The target was a bacterial four helix bundle protein.

Target sequence: MALIVSFRDLDVYKLAREQAWRIFTITKLFPKEERYSLTDQIRRSSRAVDALIAEAWARRRYRAAFVNKINEAMGEAMETQAWLDQAYDCRYLDREQHHELDGAWQHIGAMLNKMIDRADDFCKVSRK

Starting minibinder sequence: MTPEQRREARRLARRIERRIRREGGAHPELAERWLAQLRRARRREGSGPPAVVFAAMLRAVEQHFLRQLAAAS

Predicted structure:
């Protein structure tokens, strides 16, 4: 296992940060009437994921707290997918854009699930 | 959320719960994980996202479960 000394070293953190940036960028093209609705909501949920991963890292001394924070991140990733569906239904995204973005958030969820599977590994390291 | 939307969302959630229990039998820890996520999503009923977004969140729980079940099999 590679040495992990910061939450910034986690692959899921890097991916979530990148994908939140992609949401920010693509939503610049959304109509201004969505600024305080769809755009605000999808930016909030997508940005919550990497922040919750960092919180989980800080709490790895306590396995239940670590897992709870990762589950919160899972919820925000799924909410981001739900808002992507709305963006597609509103024609703010074409089919290919929706497919690529949805797939990326699906992948983030799979990585978060793998972190839960390996929670004991993360929590044992923090106890040292 | 209207009463009809609430009934439809509850039917959807129950269908997803049944599917997780039925298909997750060989992987009970995975099933328990996704039942917990379903409960988290259901707590947002009527107090958060619009009805159509809420339903999409429930379907996303199901999709994640099915994908991870396939990977574990």
């Amino acid at each position: 296992m590679a040495l992990i000394v910061s939450f910034r070293d986690l692959d899921v953190y890097k991916l979530a940060r990148e994908q939140a940036w992609r949401i920010f960028t693509i939503t610049k093209l959304f109509p201004k009437e969505e600024r305080y609705s769809l755009t605000d909501q999808i930016r909030r949920s997508s940005r919550a994921v990497d922040a919750l991963i960092a919180e989980a890292w800080a709490r790895r001394r306590y396995r239940a707290a670590f897992v709870n924070k990762i589950n919160e991140a899972m919820g925000e990733a799924m909410e981001t997918q739900a808002w992507l569906d709305q963006a597609y239904d509103c024609r703010y995204l074409d089919r290919e854009q929706h497919h690529e973005l949805d797939g990326a958030w699906q992948h983030i969820g799979a990585m978060l699930n793998k972190m839960i599977d390996r929670a004991d590994d993360f929590c044992k390291v923090s106890r040292k | 959320m209207t009463p009809e939307q609430r009934r439809e969302a509850r039917r959807l959630a129950r269908r997803i719960e049944r599917r997780i229990r039925r298909e997750g039998g060989a992987h009970p820890e995975l099933a328990e994980r996704w039942l917990a996520q379903l409960r988290r999503a259901r707590r947002r009923e009527g107090s958060g996202p619009p009805a159509v977004v809420f339903a999409a969140m429930l379907r996303a729980v199901e999709q994640h479960f099915l994908r991870q079940l396939a990977a574990a099999s």

Every structure and outcome described here came from computational prediction, and no binding was measured.

## Mutant 1: Pro49Thr

Pro49, in a loop of the binder, only grazed target Glu79. Replacing it with threonine sent computed binding sharply down. Thr49 made no lasting contact with the target. So marginal a contact hardly explains the loss, and the rigid proline may instead have shaped the loop leading into helix 3.

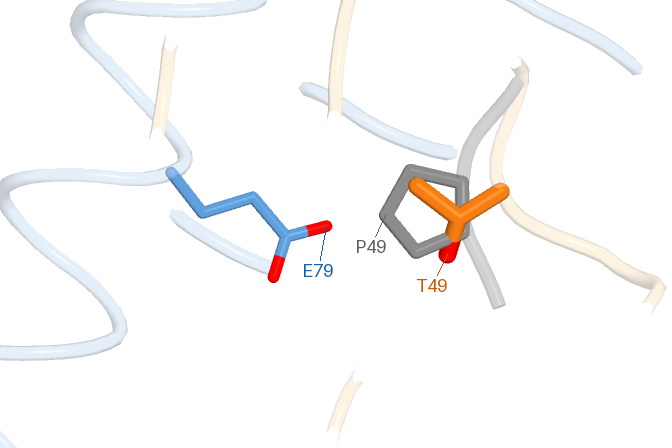
Pro49Thr beside target Glu79, with the old side chain in gray, the new one in orange and target residues in blue. Dashes in these pictures mark polar contacts in a single prediction; the text goes by what most predictions agree on, which may be fewer bonds.

## Mutant 2: His64Phe

His64, on binder helix 3, lay against target Met78, Gln106 and Gly109 and hydrogen-bonded to Gln81 and Gln106. The phenylalanine mutant came out far behind in the prediction, and no reliable bound arrangement was found. Phenylalanine retains a flat ring but has no ring nitrogen, which suggested that the target glutamines needed a polar partner.

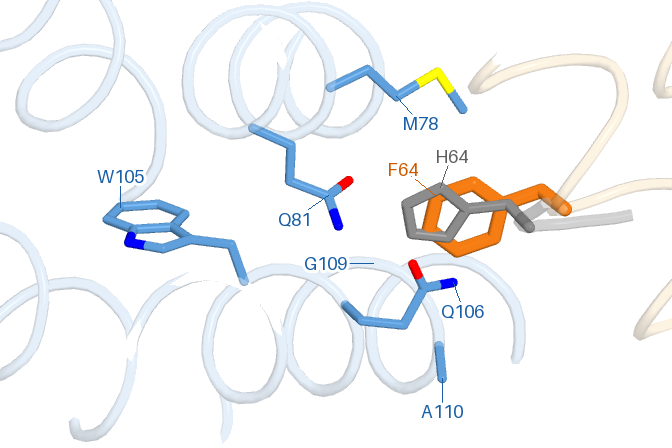
His64Phe with target Met78, Gln81, Gln106 and Gly109.

## Mutant 3: Gln68Thr

Further along binder helix 3, Gln68 rested on target Asn113 and hydrogen-bonded to it. With threonine here, the modelled interface improved, and this mutant became the parent sequence. Thr68 only brushed Asn113, while binder Gln37 gained contact with target Met74. The shorter side chain may have let the helices settle differently, although the contacts offered no clear explanation.

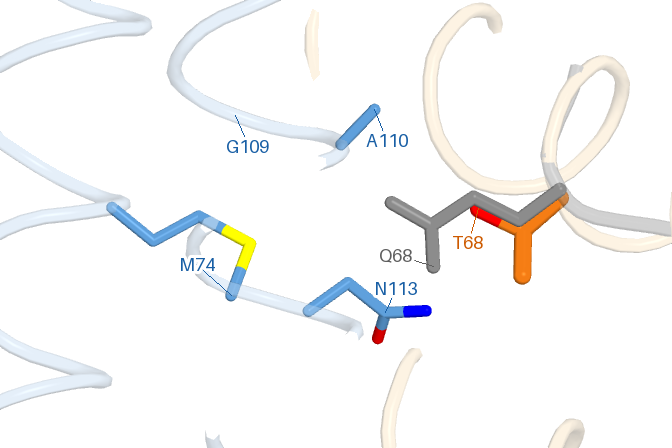
Gln68Thr with target Met74, Gly109, Ala110 and Asn113.

## Mutant 4: Ala36Arg

Ala36, on binder helix 2, had no persistent contact with the target. Arginine in its place lowered computed binding steeply. Arg36 skimmed target Asn68 and Asn71. Binder Arg40 lost its packing against Asn71, and binder Gln37 picked up target Met78. The long, charged newcomer possibly crowded or repelled Arg40, one helical turn away.

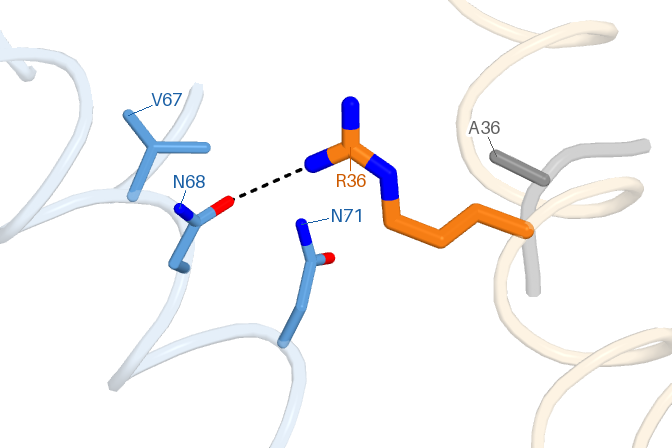
Ala36Arg with target Val67, Asn68 and Asn71.

## Mutant 5: Arg67His

Arg67 of binder helix 3 leaned on target Gln106. Its histidine mutant fell behind the parent sequence in the prediction. His67 made only glancing contact with target Gln106 and Ala110, and binder Val52 came away from target Gln86. Histidine probably lacked the reach and flexibility to lie along Gln106.

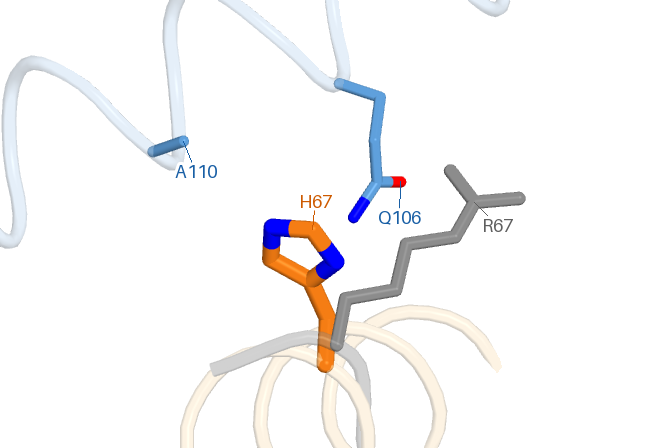
Arg67His with target Gln106 and Ala110.

## Mutant 6: Arg33Tyr

On binder helix 2, Arg33 formed a salt bridge with target Asp117, hydrogen-bonded to the side chain and backbone of Asn113, and packed against Asn113 and Ile116. The modelled interface deteriorated severely with tyrosine, and the binder could not be placed with confidence. A stiff, neutral ring presumably could not replace a group that supplied charge and hydrogen bond donors together.

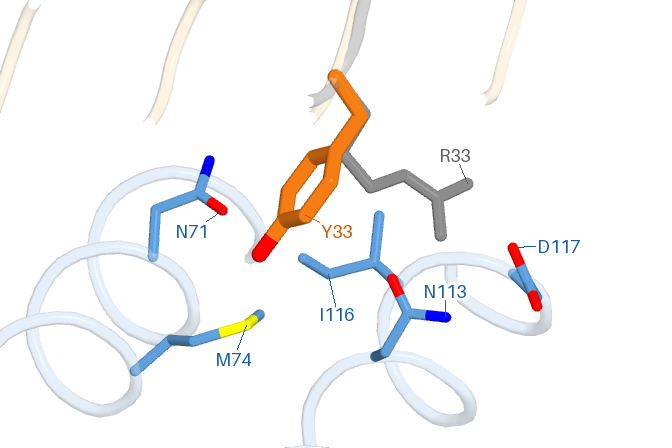
Arg33Tyr, overlaid on the pose of the parent sequence, with target Asn113, Ile116 and Asp117.

## Mutant 7: Gln37Leu

Gln37, also on binder helix 2, hydrogen-bonded to the backbone and side chain of target Asn71 and touched Met74. Computed binding dropped greatly on mutation to leucine. Leu37 packed against target Asn71, Met74 and Met78 but could not hydrogen-bond to them. Binder Arg33 gained a backbone hydrogen bond with Asn71, while binder Arg40 stopped packing there. Added nonpolar contact apparently did not compensate for the missing amide.

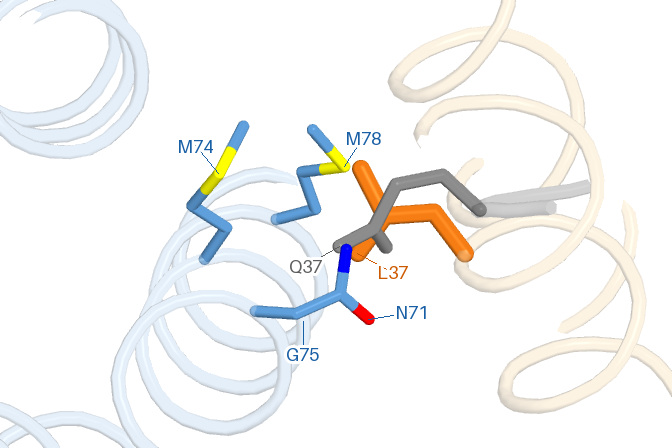
Gln37Leu with target Asn71, Met74 and Met78.

## Mutant 8: Arg44His

Arg44 of binder helix 2 made a salt bridge with target Glu79, despite lying near the like charge of the target's own Arg44. The prediction placed the histidine mutant far behind. His44 had no stable contact with the target. Being shorter and mostly uncharged, it probably gave up an attraction that had outweighed the nearby repulsion.

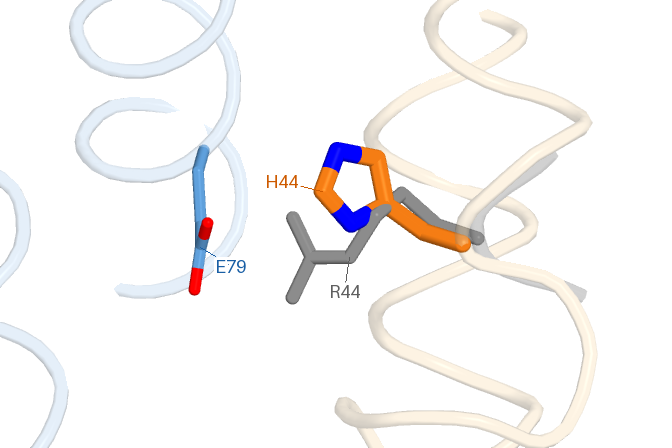
Arg44His with target Glu79.

## Mutant 9: His64Ser

Binder His64, which packed against target Met78, Gln106 and Gly109 and hydrogen-bonded to Gln81 and Gln106, was changed to serine. A large fall in computed binding followed. Ser64 kept a hydrogen bond to Gln106 but lost the packing and the bond to Gln81. New contacts from binder Gln37 to target Met78, and from binder Arg67 to target Asp102 (a salt bridge), were not enough. Together with His64Phe, this implied that the site needed both bulk and polarity.

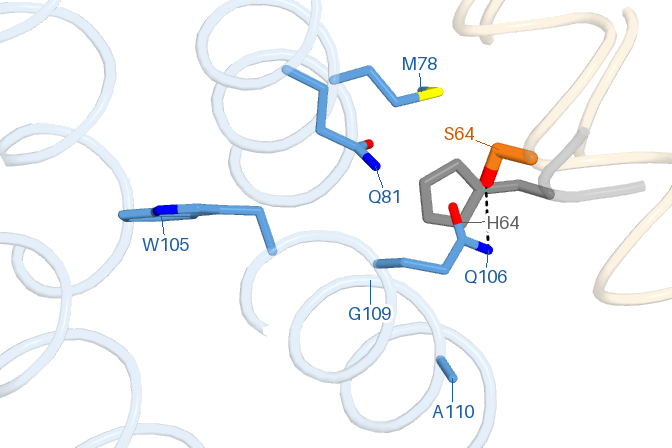
His64Ser with target Met78, Gln81, Gln106 and Gly109.

## Mutant 10: Pro50Leu

Pro50, in the binder loop before helix 3, sat against target Trp83. Leucine made the modelled interface deteriorate drastically, leaving no dependable binding geometry. Proline rings fit well against aromatic side chains and also restrain the backbone, so the mutation may have cost either property.

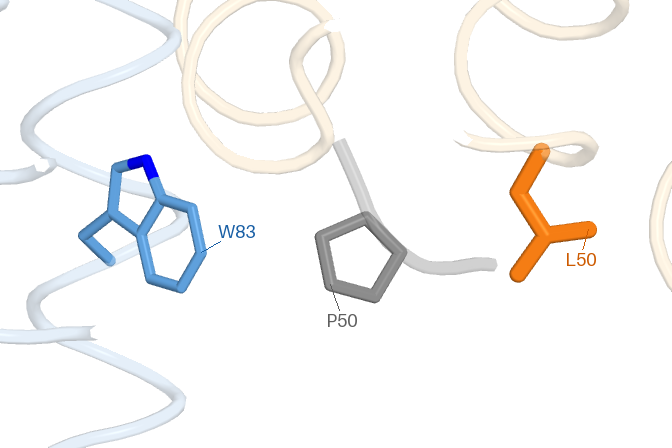
Pro50Leu, overlaid on the pose of the parent sequence, with target Trp83.

## Mutant 11: Arg40Glu

Arg40 on binder helix 2 hydrogen-bonded to target Asn68 and lay along Asn71. Reversing its charge with glutamate put the mutant far behind in the prediction. Glu40 scarcely reached target Asn71 and Glu72. Binder Gln37 lost a hydrogen bond to Asn71, and binder Arg33 stopped packing against target Asn113. Meanwhile, binder Arg44 gained contact with target Gly75 and the Glu72 backbone, and Gln37 with target Met78. Losing arginine's reach and hydrogen bonding was the likely cause, perhaps compounded by repulsion from Glu72.

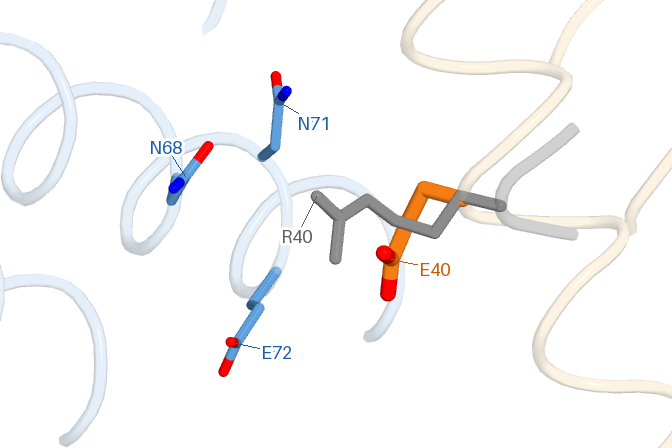
Arg40Glu with target Asn68, Asn71 and Glu72.

## Mutant 12: Met57Ile

Met57, within binder helix 3, packed against target Glu79. Computed binding went down with isoleucine. Ile57 still met Glu79, but binder Trp34 lost contact with target Met78. A branched side chain may have fitted less readily than flexible methionine and disturbed the neighbouring packing.

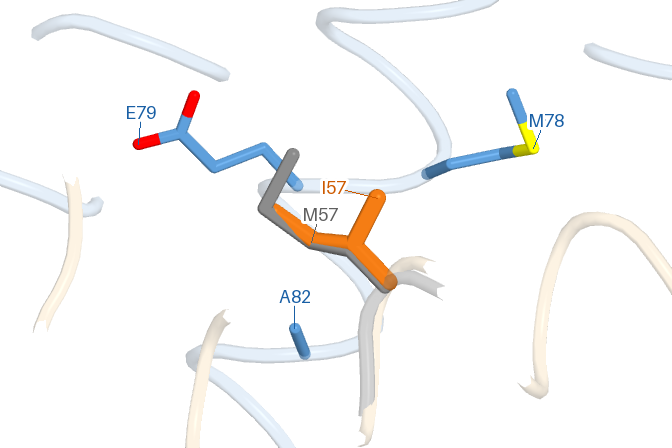
Met57Ile with target Met78, Glu79 and Ala82.

## Mutant 13: Met57Leu

The same binder methionine, resting on target Glu79, was next replaced by leucine. The modelled interface deteriorated. Leu57 touched target Met78 as well as Glu79, and binder Gln37 also reached Met78, but binder Val52 separated from target Gln86. As with isoleucine, a contact was lost elsewhere, suggesting that an unbranched chain seated the binder better.

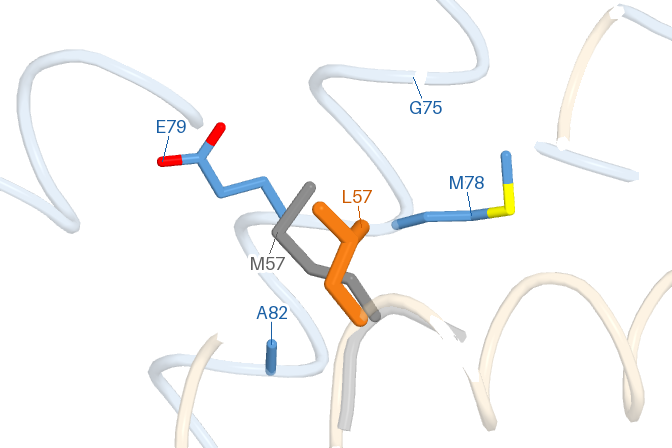
Met57Leu with target Gly75, Met78, Glu79 and Ala82.

## Mutant 14: Arg40Lys

Lysine was substituted for binder Arg40, which hydrogen-bonded to target Asn68 and packed against Asn71. This sent computed binding a long way down. Lys40 made only faint contact with target Asn68, Asn71 and Glu72, although binder Gln37 gained target Met78. Positive charge alone was evidently insufficient, and both mutations at this position pointed to a need for arginine's broad, flat guanidinium group.

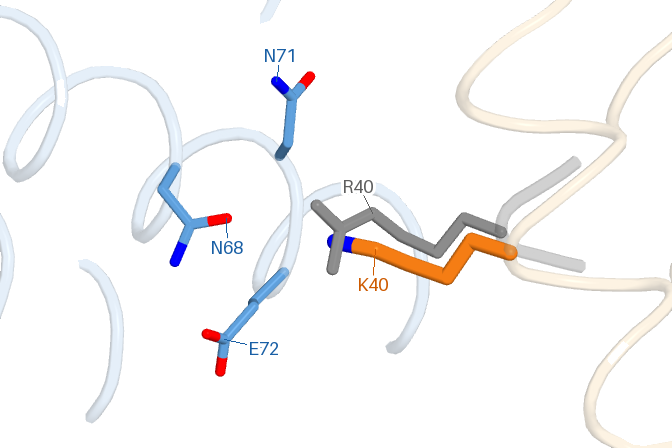
Arg40Lys with target Asn68, Asn71 and Glu72.

## Mutant 15: Arg44Asn

Binder Arg44, the salt bridge partner of target Glu79, was mutated to asparagine. The mutant trailed the parent sequence by a wide margin in the prediction, and its position on the target was uncertain. Like histidine, asparagine probably lacked the length and charge to engage Glu79.

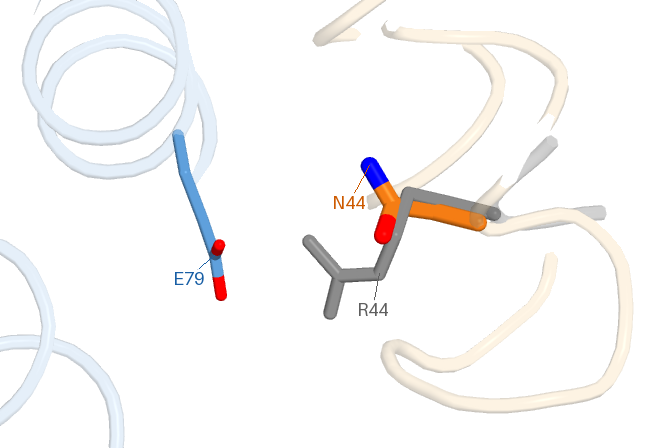
Arg44Asn with target Glu79.

## Mutant 16: Trp34Tyr

Trp34 of binder helix 2 covered target Met74 and Met78. With tyrosine, computed binding went up, and Trp34Tyr/Gln68Thr became the parent sequence. Tyr34 gave up Met78 but stayed on Met74 and formed a hydrogen bond to target Asn113. This new bond plausibly outweighed the lost packing, which also included binder Gln37 against target Met74 and binder Arg40 against target Asn71.

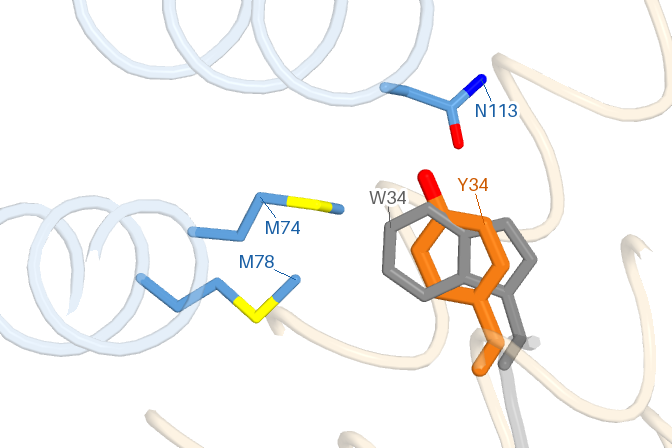
Trp34Tyr with target Met74, Met78 and Asn113.

## Mutant 17: His64Trp

Binder His64, still packed against target Met78, Gln106 and Gly109 and hydrogen-bonded to Gln81 and Gln106, was replaced by tryptophan. The mutant came out ahead in the prediction and was retained. Trp64 preserved those interactions and extended the packing to target Met74, Ala77 and Gln81. Binder Thr68 gained a hydrogen bond to target Asn113 and binder Gln37 returned to Met74, although binder Arg33 lost its packing and backbone hydrogen bond with Asn113. Tryptophan appeared to combine the ring NH absent from phenylalanine with the bulk absent from serine.

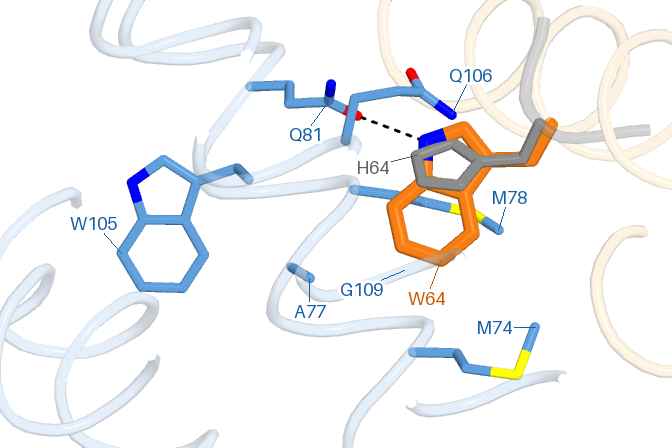
His64Trp with target Met74, Ala77, Met78, Gln81, Gln106 and Gly109.

## Final design and target preferences

The best design was Trp34Tyr/His64Trp/Gln68Thr. It came out far ahead of the starting sequence in the prediction, with a confidently modelled interface.

Final sequence: MTPEQRREARRLARRIERRIRREGGAHPELAERYLAQLRRARRREGSGPPAVVFAAMLRAVEQWFLRTLAAAS

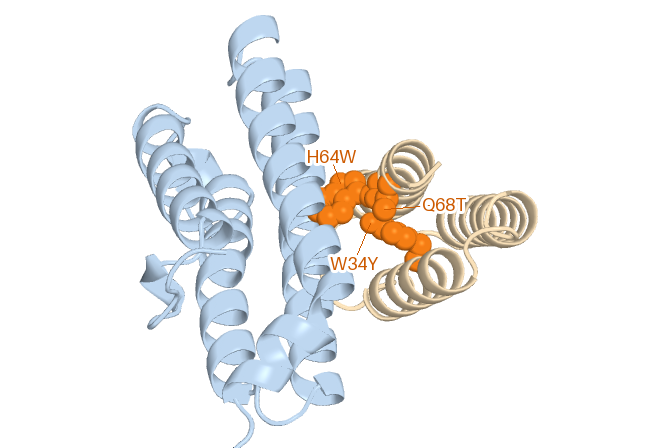
The final complex, with the target in pale blue, the binder in pale orange and the side chains that differ from the start as orange spheres.

The predictions favored a binder that covered target Met74 and Met78 while hydrogen-bonding to the polar residues around them. On binder helix 2, this meant arginine at position 33 for target Asn113 and Asp117, at 40 for Asn68, and at 44 for Glu79. Glutamine at binder position 37 suited target Asn71, and tyrosine at 34 bridged target Met74 and Asn113.

On binder helix 3, position 64 did best with a large aromatic side chain able to hydrogen-bond to target Gln81 and Gln106. Flexible methionine was preferred at 57, long arginine at 67 and compact threonine at 68. Binder Val52, Val53, Ala56, Ala60 and Val61 provided nonpolar packing from target Met78 to Gln86, but were not varied.

The predictions disfavored replacing the binder's loop prolines at 49 and 50, putting arginine at 36, or introducing branched residues at 57. They also argued against exchanging its interface arginines, even for lysine at 40, and against trading hydrogen bonds at 37 or 64 for purely nonpolar contact.